# Shaping a Minibinder Against an AraC Effector-Binding Domain

The target is an AraC effector-binding domain-containing protein from Actinomycetota, and its sequence here may represent a single domain.

Target sequence: MSTKIISGRLICGVPVEIYSIMFVDQYDPKAIPTAWQKFWSEFPKSDFPKNSEAFGVSTPIAGSNGKLQYIAGVEVNQGYVAPAGFELVTIPAGNYLEVTHSGNISGLAQSYGQAYGVVFPQSGLEMREGPHLELYNLTLDPNSDDFTMGILIPVK

Starting minibinder, 88 residues: SEEYLRNFGEIFRFFYDALIEAGAEEYADKLDEVLEEYEESPSKDTAKEVYDLLKQFVDAVEGRSSNERAKEYLRALVEYGFIHVPDN

A model of the two together, with the target as the first chain:
Amino acid sequence: MSTKIISGRLICGVPVEIYSIMFVDQYDPKAIPTAWQKFWSEFPKSDFPKNSEAFGVSTPIAGSNGKLQYIAGVEVNQGYVAPAGFELVTIPAGNYLEVTHSGNISGLAQSYGQAYGVVFPQSGLEMREGPHLELYNLTLDPNSDDFTMGILIPVK
Amino acid sequence: SEEYLRNFGEIFRFFYDALIEAGAEEYADKLDEVLEEYEESPSKDTAKEVYDLLKQFVDAVEGRSSNERAKEYLRALVEYGFIHVPDN
């Protein structure tokens, strides 16, 4: 378990509204994969970041009970004009509890349960307001046993 | 998916004190029952019972407990902890 400071940045990506599985009647297992598929098929390849990082950005939707906006995207320069069907979101500078997923992406759900159900509560850290993040390295194959990604929980 | 749901017992054990403080210990007994049913007959229906009960537990703690830190952890678990599809 380690903490990590993320600098402020602007993300352009495909938005989708989601619920966790805990909201069994509203949960859509295709929502996040569909957002990434649209991102890969439609985001201008010339605008991809050189550092090969991508982000999943989850923000609660005000006035809802458990609904999140998830944005599948990459960092862009300030002033970037989002293509049709894309949105911009700011990741404010701040501290995160980083929990690393290791292994095939098929195990990501288990890593999420460990991150939020075990690691975060045992850390004793206090959550701060702000987006919850996934940090991807686009050079890695998600179907490989060597795949890794970060699960980042905003903490004070 | 089966390994994923088997970890729920560990999660509930960590939050057991918050459950007792909330006067909601009946959820611990019921969770043991639905997890046992799931382990004996894994299916989307038995998994749904586990998820429904876990959410009822969190709602009870949020409504009854004075432990604000535990409520924050459980709220984060419910809202963010299960956004990805279990594959096994």

The site includes a nonpolar stretch of the target at Ile21, Met22 and Val24, followed by Tyr27 and Pro29, and a helical face running from Leu108 to Pro121. The target's strands contribute Leu68, His132 and Glu134. The binder meets this surface with helices 1, 3 and 4 and its C-terminal loop.

All structures and binding effects described here come from computation, not measurement. Each step mutates the best design so far and is judged against it.

## Step 1: Y80F

Y80F probably makes no difference to binding. Tyr80, in binder helix 4, rests against the target's Ser58, Leu68, Tyr116 and His132. Phenylalanine keeps these neighbours and adds target Pro60, suggesting that the ring suffices in this setting. The starting design is retained.

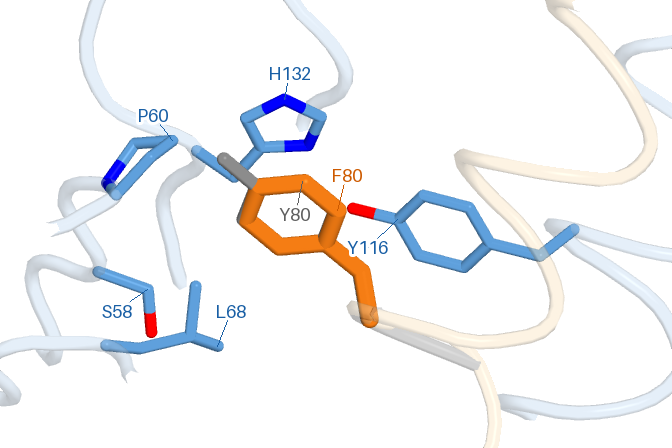
Y80F, with the old side chain in gray, the new one in orange, and target Ser58, Pro60, Leu68, Tyr116 and His132 in blue. The close-ups each come from a single predicted structure, whose polar contacts are dashed; the discussion ignores those that don't recur across predictions.

## Step 2: E72M+V78T+Y80K

If the binder undergoes E72M+V78T+Y80K, its complex with the target is predicted to form far less readily. In helix 4, Glu72 lies near the like charge of target Glu126, while Val78 touches target Met22 and Phe23 and makes a backbone hydrogen bond to target Ser20. None of the replacements holds a lasting contact, and the binder moves. Exchanging the Tyr80 ring for a charged chain may outweigh any relief of repulsion, but the effects cannot be separated.

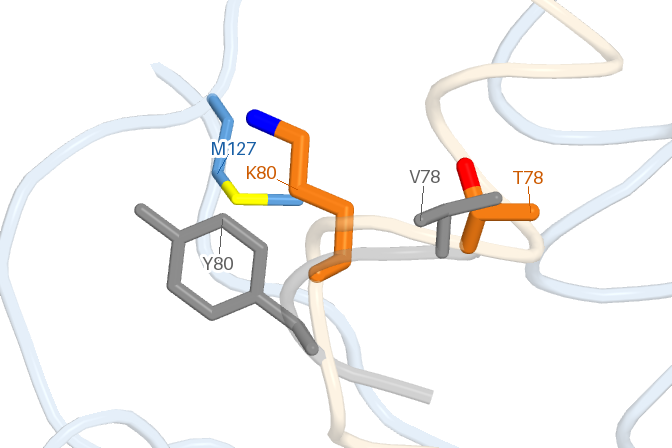
Y80K and V78T with target Met127, the old binder superimposed on the new pose.

## Step 3: N7F

From what the model says, N7F likely has no effect on binding. Asn7 in binder helix 1 only grazes target Gln110 and Gln114, whereas phenylalanine lies against target Gly113. The new nonpolar contact brings no evident benefit, and the mutation is dropped.

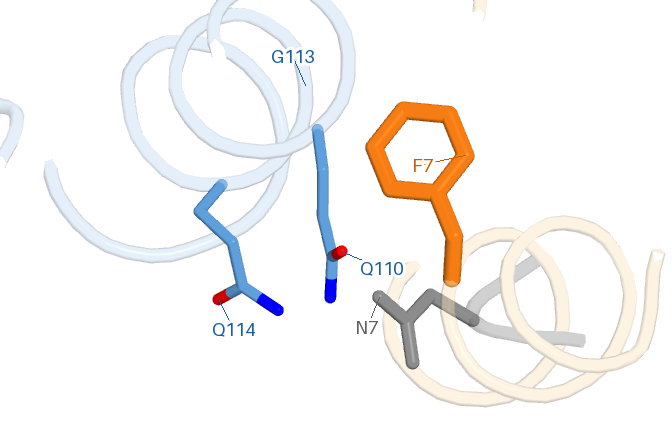
N7F beside target Gln110, Gly113 and Gln114.

## Step 4: Y4H+Y80N+I83W

The Y4H+Y80N+I83W variant loses much of its predicted affinity. Binder Tyr4 is peripheral beforehand, but Ile83 in the terminal loop nestles among target Ile18, Ser20, Ile32 and Tyr112. The variant cannot be placed reliably on the target, so its contacts are unknown. Crowding by tryptophan and loss of the Tyr80 ring are both plausible causes.

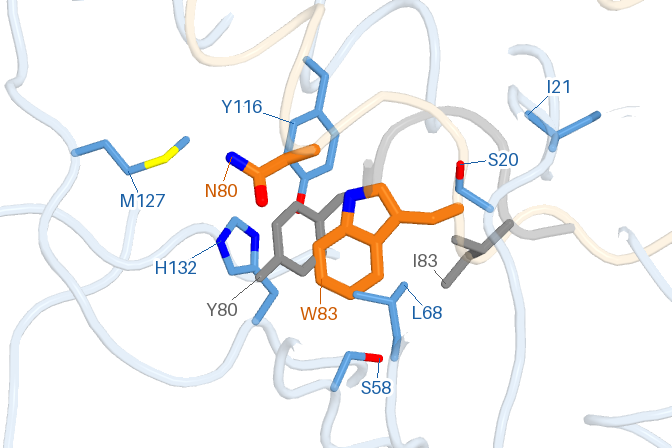
I83W and Y80N among target Ser20, Ile21, Leu68, Tyr116 and His132.

## Step 5: Y80S

Y80S probably impairs binding severely, according to the prediction. The small serine still reaches target Tyr116 but gives up target Ser58, Leu68 and His132, and contacts elsewhere rearrange. Set beside the neutral Y80F, this single mutation suggests that binder position 80 needs the bulk of a ring to span its pocket.

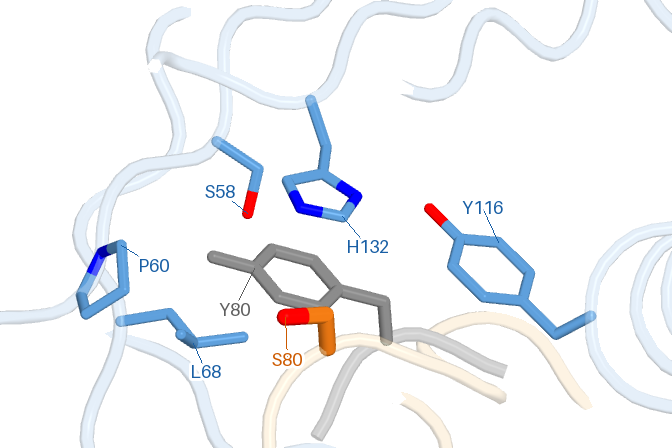
Y80S with target Ser58, Pro60, Leu68, Tyr116 and His132.

## Step 6: F14G+Y80E+H84K

With F14G+Y80E+H84K, the complex is expected to form far less readily. Binder Phe14 originally touches target Pro121 and Gln122. Binder His84 fits among target Ile32, Leu108, Ala109 and Tyr112 and hydrogen-bonds to target Glu134. No dependable arrangement emerges for the variant. Rings disappear from helix 1, helix 4 and the loop together, so no single mutation can take the blame.

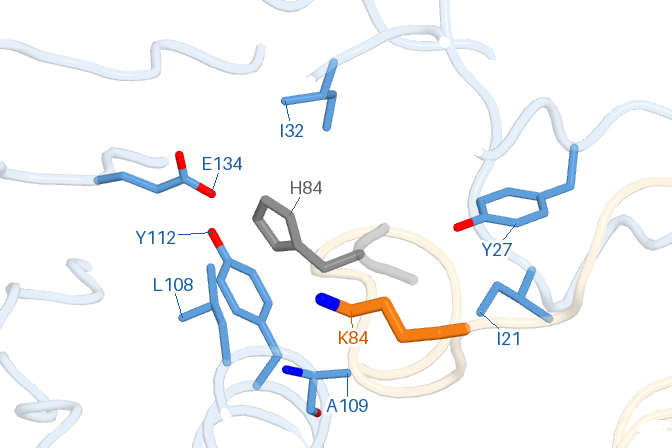
H84K, laid onto the earlier design's pose, with target Ile32, Leu108, Ala109, Tyr112 and Glu134.

## Step 7: F15Y

The model indicates that F15Y likely leaves binding unchanged. Either ring at this helix 1 position leans on target Pro121, and the added hydroxyl finds no hydrogen-bond partner on the target. The starting sequence remains the best design so far.

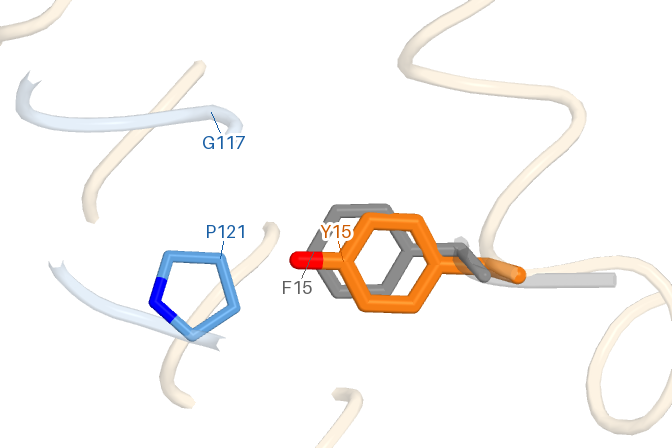
F15Y beside target Gly117 and Pro121.

## Step 8: E79R+Y80F+G81A

The E79R+Y80F+G81A variant gains predicted affinity. At the end of binder helix 4, Arg79 keeps the glutamate's contact with target Gly66 and also reaches target Leu68. Phe80 stays in its pocket, trading target Ser58 for Pro60. Ala81 presses on target Tyr116, which glycine only brushes.

Since Y80F alone is neutral, the gain probably involves E79R, G81A or their combination with it. All three mutations are carried forward in the new best design so far.

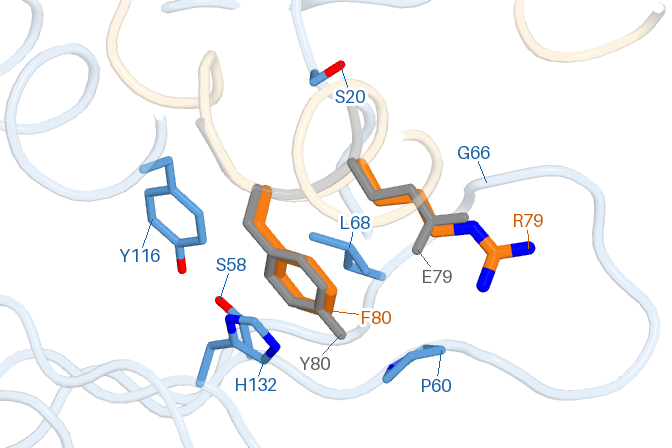
Y80F and E79R with target Ser58, Pro60, Gly66, Leu68, Tyr116 and His132.

## Step 9: L77F

L77F probably impairs binding, as modelled. Leu77 in binder helix 4 touches target Tyr116, and phenylalanine extends to target Gly117 as well. Helix 4 gains other contacts, but binder Phe14 loses target Val118 and binder Phe15 loses target Met22. The larger ring may seat one helix at the expense of another. Leu77 stays.

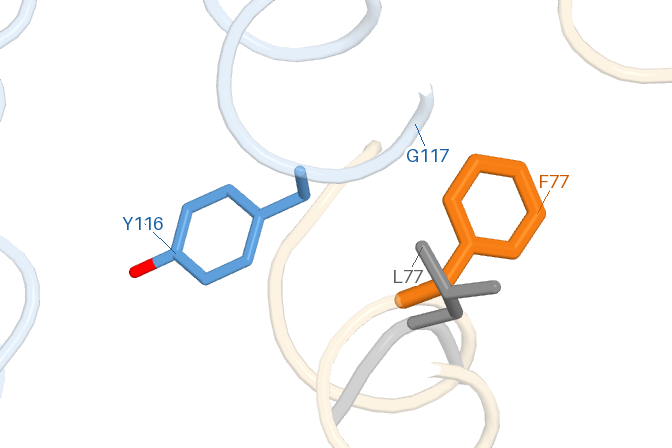
L77F against target Tyr116 and Gly117.

## Step 10: F80Y

If the binder undergoes F80Y, the complex is predicted to form much more readily. The restored tyrosine keeps target Leu68, Tyr116 and His132 and exchanges target Pro60 for Met127. In binder helix 1, Tyr4 now meets target Tyr27 and Pro29, and Asn7 meets target Ala109, although some contacts with target Met22 and Ser20 disappear.

The two rings perform alike in step 1, so the value of the hydroxyl apparently depends on the neighbouring mutations. It makes no evident hydrogen bond to the target and may instead alter how the binder sits. This variant, retaining Arg79 and Ala81, becomes the best design so far.

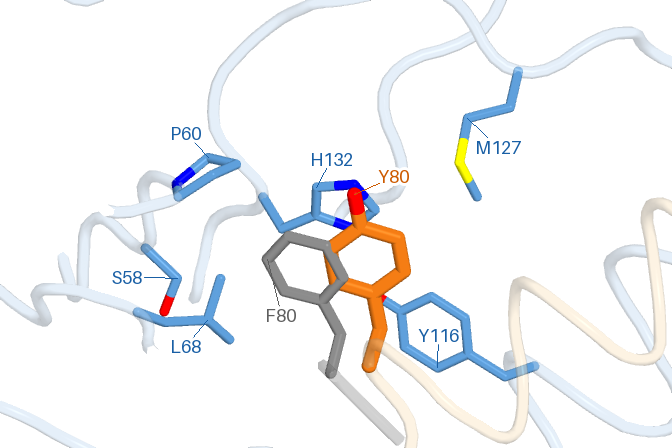
F80Y among target Pro60, Leu68, Tyr116, Met127 and His132.

## Step 11: F14Y+R69K+R79K

From what the model says, F14Y+R69K+R79K likely diminishes binding. Binder Tyr14 gains a hydrogen bond to target Gln114 but loses the phenylalanine's contact with target Gln110. Binder Arg69 hydrogen-bonds to the target backbone at Gly124 and Leu125, whereas lysine, lacking the branched guanidinium group, holds only Gly124. Position 79 remains marginal, and the new contacts of binder Tyr4 and Asn7 vanish. These conservative changes carry a joint cost that cannot be apportioned.

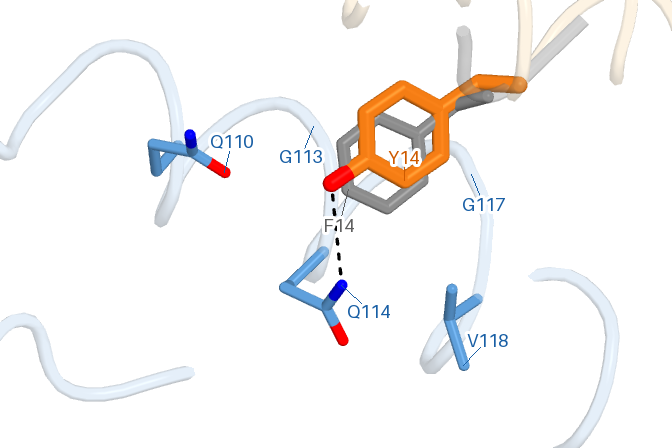
F14Y with target Gln110, Gly113, Gln114, Gly117 and Val118.

## Step 12: A81G

The A81G variant suffers a large loss of computed affinity. Both residues, at the start of the binder's terminal loop, merely skim target Tyr112 and Tyr116, so local contacts explain little. Yet the binder shifts, and its Tyr4 leaves target Tyr27 and Pro29 for Ala109 and Gln110. Alanine restricts the backbone more than glycine does and may steady the junction between helix and loop.

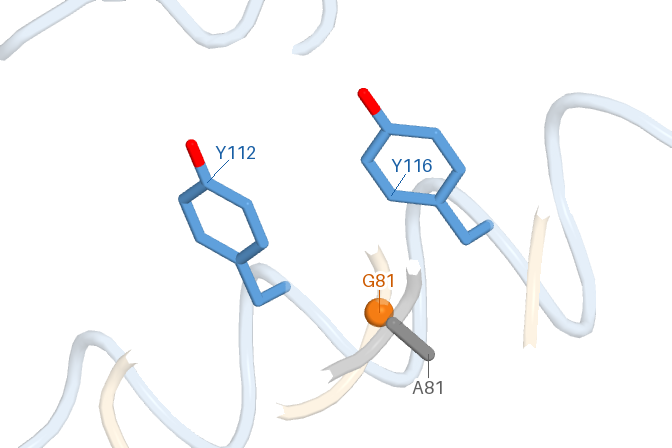
A81G near target Tyr112 and Tyr116.

## Step 13: F14I

F14I is predicted to impair binding greatly. Binder Phe14 lies across Gln110, Gly113, Gln114 and Val118 of the target helix, where glycine leaves room for a flat ring. The shorter, branched isoleucine maintains no contact, and binder Tyr4 and Asn7 lose partners too. The ring probably anchors helix 1.

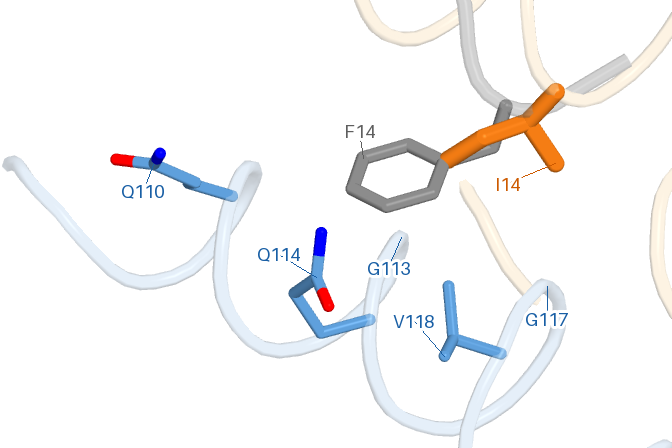
F14I beside target Gln110, Gly113, Gln114, Gly117 and Val118.

## Step 14: D87E

After D87E, the complex is expected to form less readily. Both acids touch target Pro29 from the binder's terminal loop, so that contact does not explain the difference. The binder repositions, adding helix 4 contacts while its Tyr4 and Asn7 lose theirs, which may be the source of the cost.

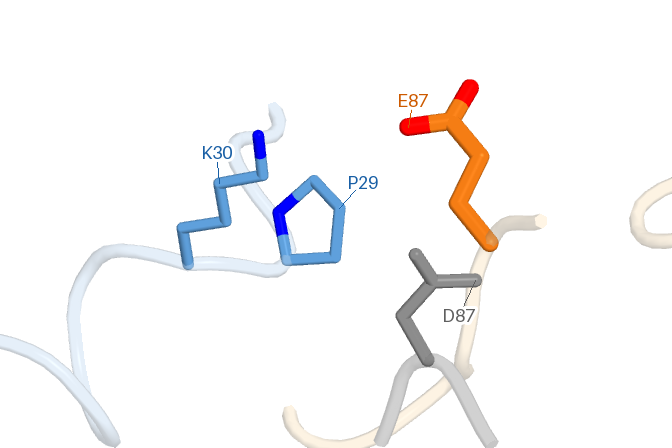
D87E near target Pro29 and Lys30.

## Step 15: Y51L+P86G+D87S

By the model's account, Y51L+P86G+D87S likely diminishes binding sharply. In binder helix 3, Leu51 keeps target Ile21 but swaps target Met22 for Val24. In the loop, Gly86 gives up the proline's hold on target Ser106 and Leu108, and Ser87 touches target Pro33 instead of Pro29. Binder Tyr4 and Phe8 also leave target Tyr27. A more flexible tail could contribute, although no mutation is isolated.

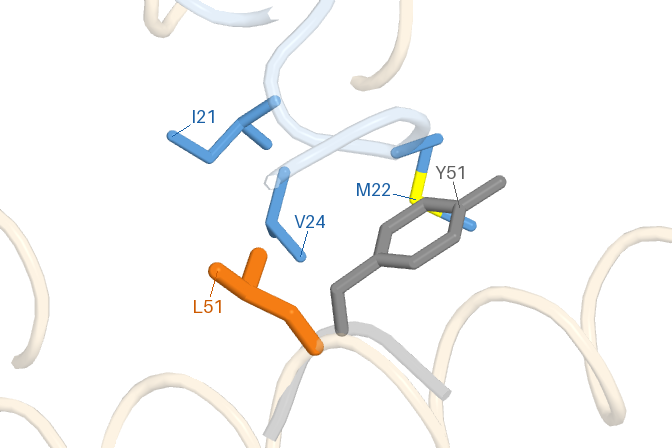
Y51L with target Ile21, Met22 and Val24.

## Step 16: R79L

The R79L variant loses a great deal of predicted affinity. Binder Arg79 makes only glancing contact with target Ser20 and Leu68, while leucine settles on target Gly66. Elsewhere, binder Asn7, Leu77 and Tyr80 lose target Ala109, Gly117 and Met127, respectively. Arginine's own contacts do not account for its advantage, which may arise from an effect of its length or charge on the overall fit.

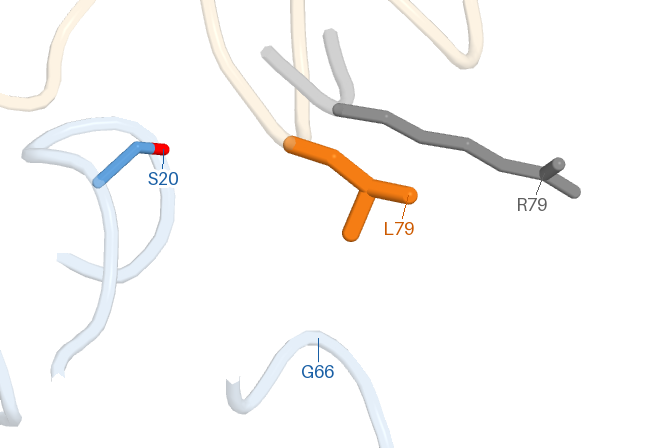
R79L beside target Ser20 and Gly66.

## The resulting design

The best design overall comes from step 10. It differs from the start only by E79R+G81A and is predicted to bind far better, with a confidently modelled interface.

Final sequence: SEEYLRNFGEIFRFFYDALIEAGAEEYADKLDEVLEEYEESPSKDTAKEVYDLLKQFVDAVEGRSSNERAKEYLRALVRYAFIHVPDN

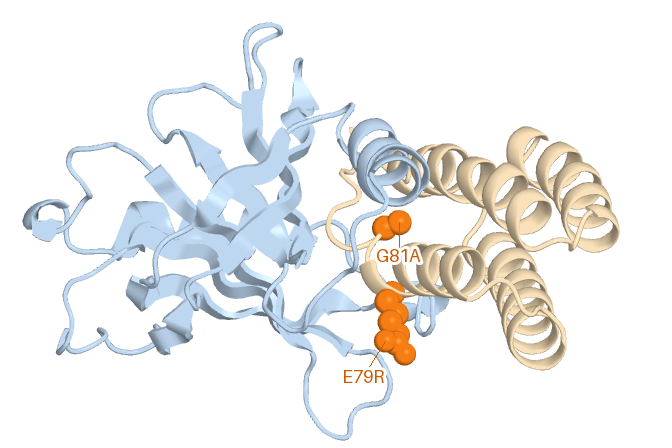
The whole final complex, with the target in pale blue, the binder in pale orange and the side chains that differ from the start as orange spheres.

## What this target wants from a binder

The predictions favor aromatic anchors at binder positions 80 and 14. Tyr80 fits among target Leu68, Tyr116, Met127 and His132, and outperforms phenylalanine when flanked by Arg79 and Ala81. Those neighbours seem to act indirectly, with arginine preferred to leucine and alanine to glycine. Phe14 covers the target helix around Gly113.

The favored arrangement also places binder Tyr4 on target Tyr27 and Pro29, and binder Asn7 on target Ala109. Every later variant loses at least part of this patch. Binder Arg69 offers hydrogen bonds to the target backbone, Tyr51, Ile83 and Pro86 supply nonpolar packing, and His84 pairs with target Glu134. These five are changed only alongside other residues, so their individual importance is less certain.

The predictions argue against a small polar residue at binder position 80, isoleucine at 14, glycine at 81 and leucine at 79, and less strongly against enlarging Leu77 or lengthening Asp87. Charged residues at 80 also fare badly, though only tested in combinations. They favor keeping helix 1, helix 4 and the terminal loop seated together over adding a contact at any one position.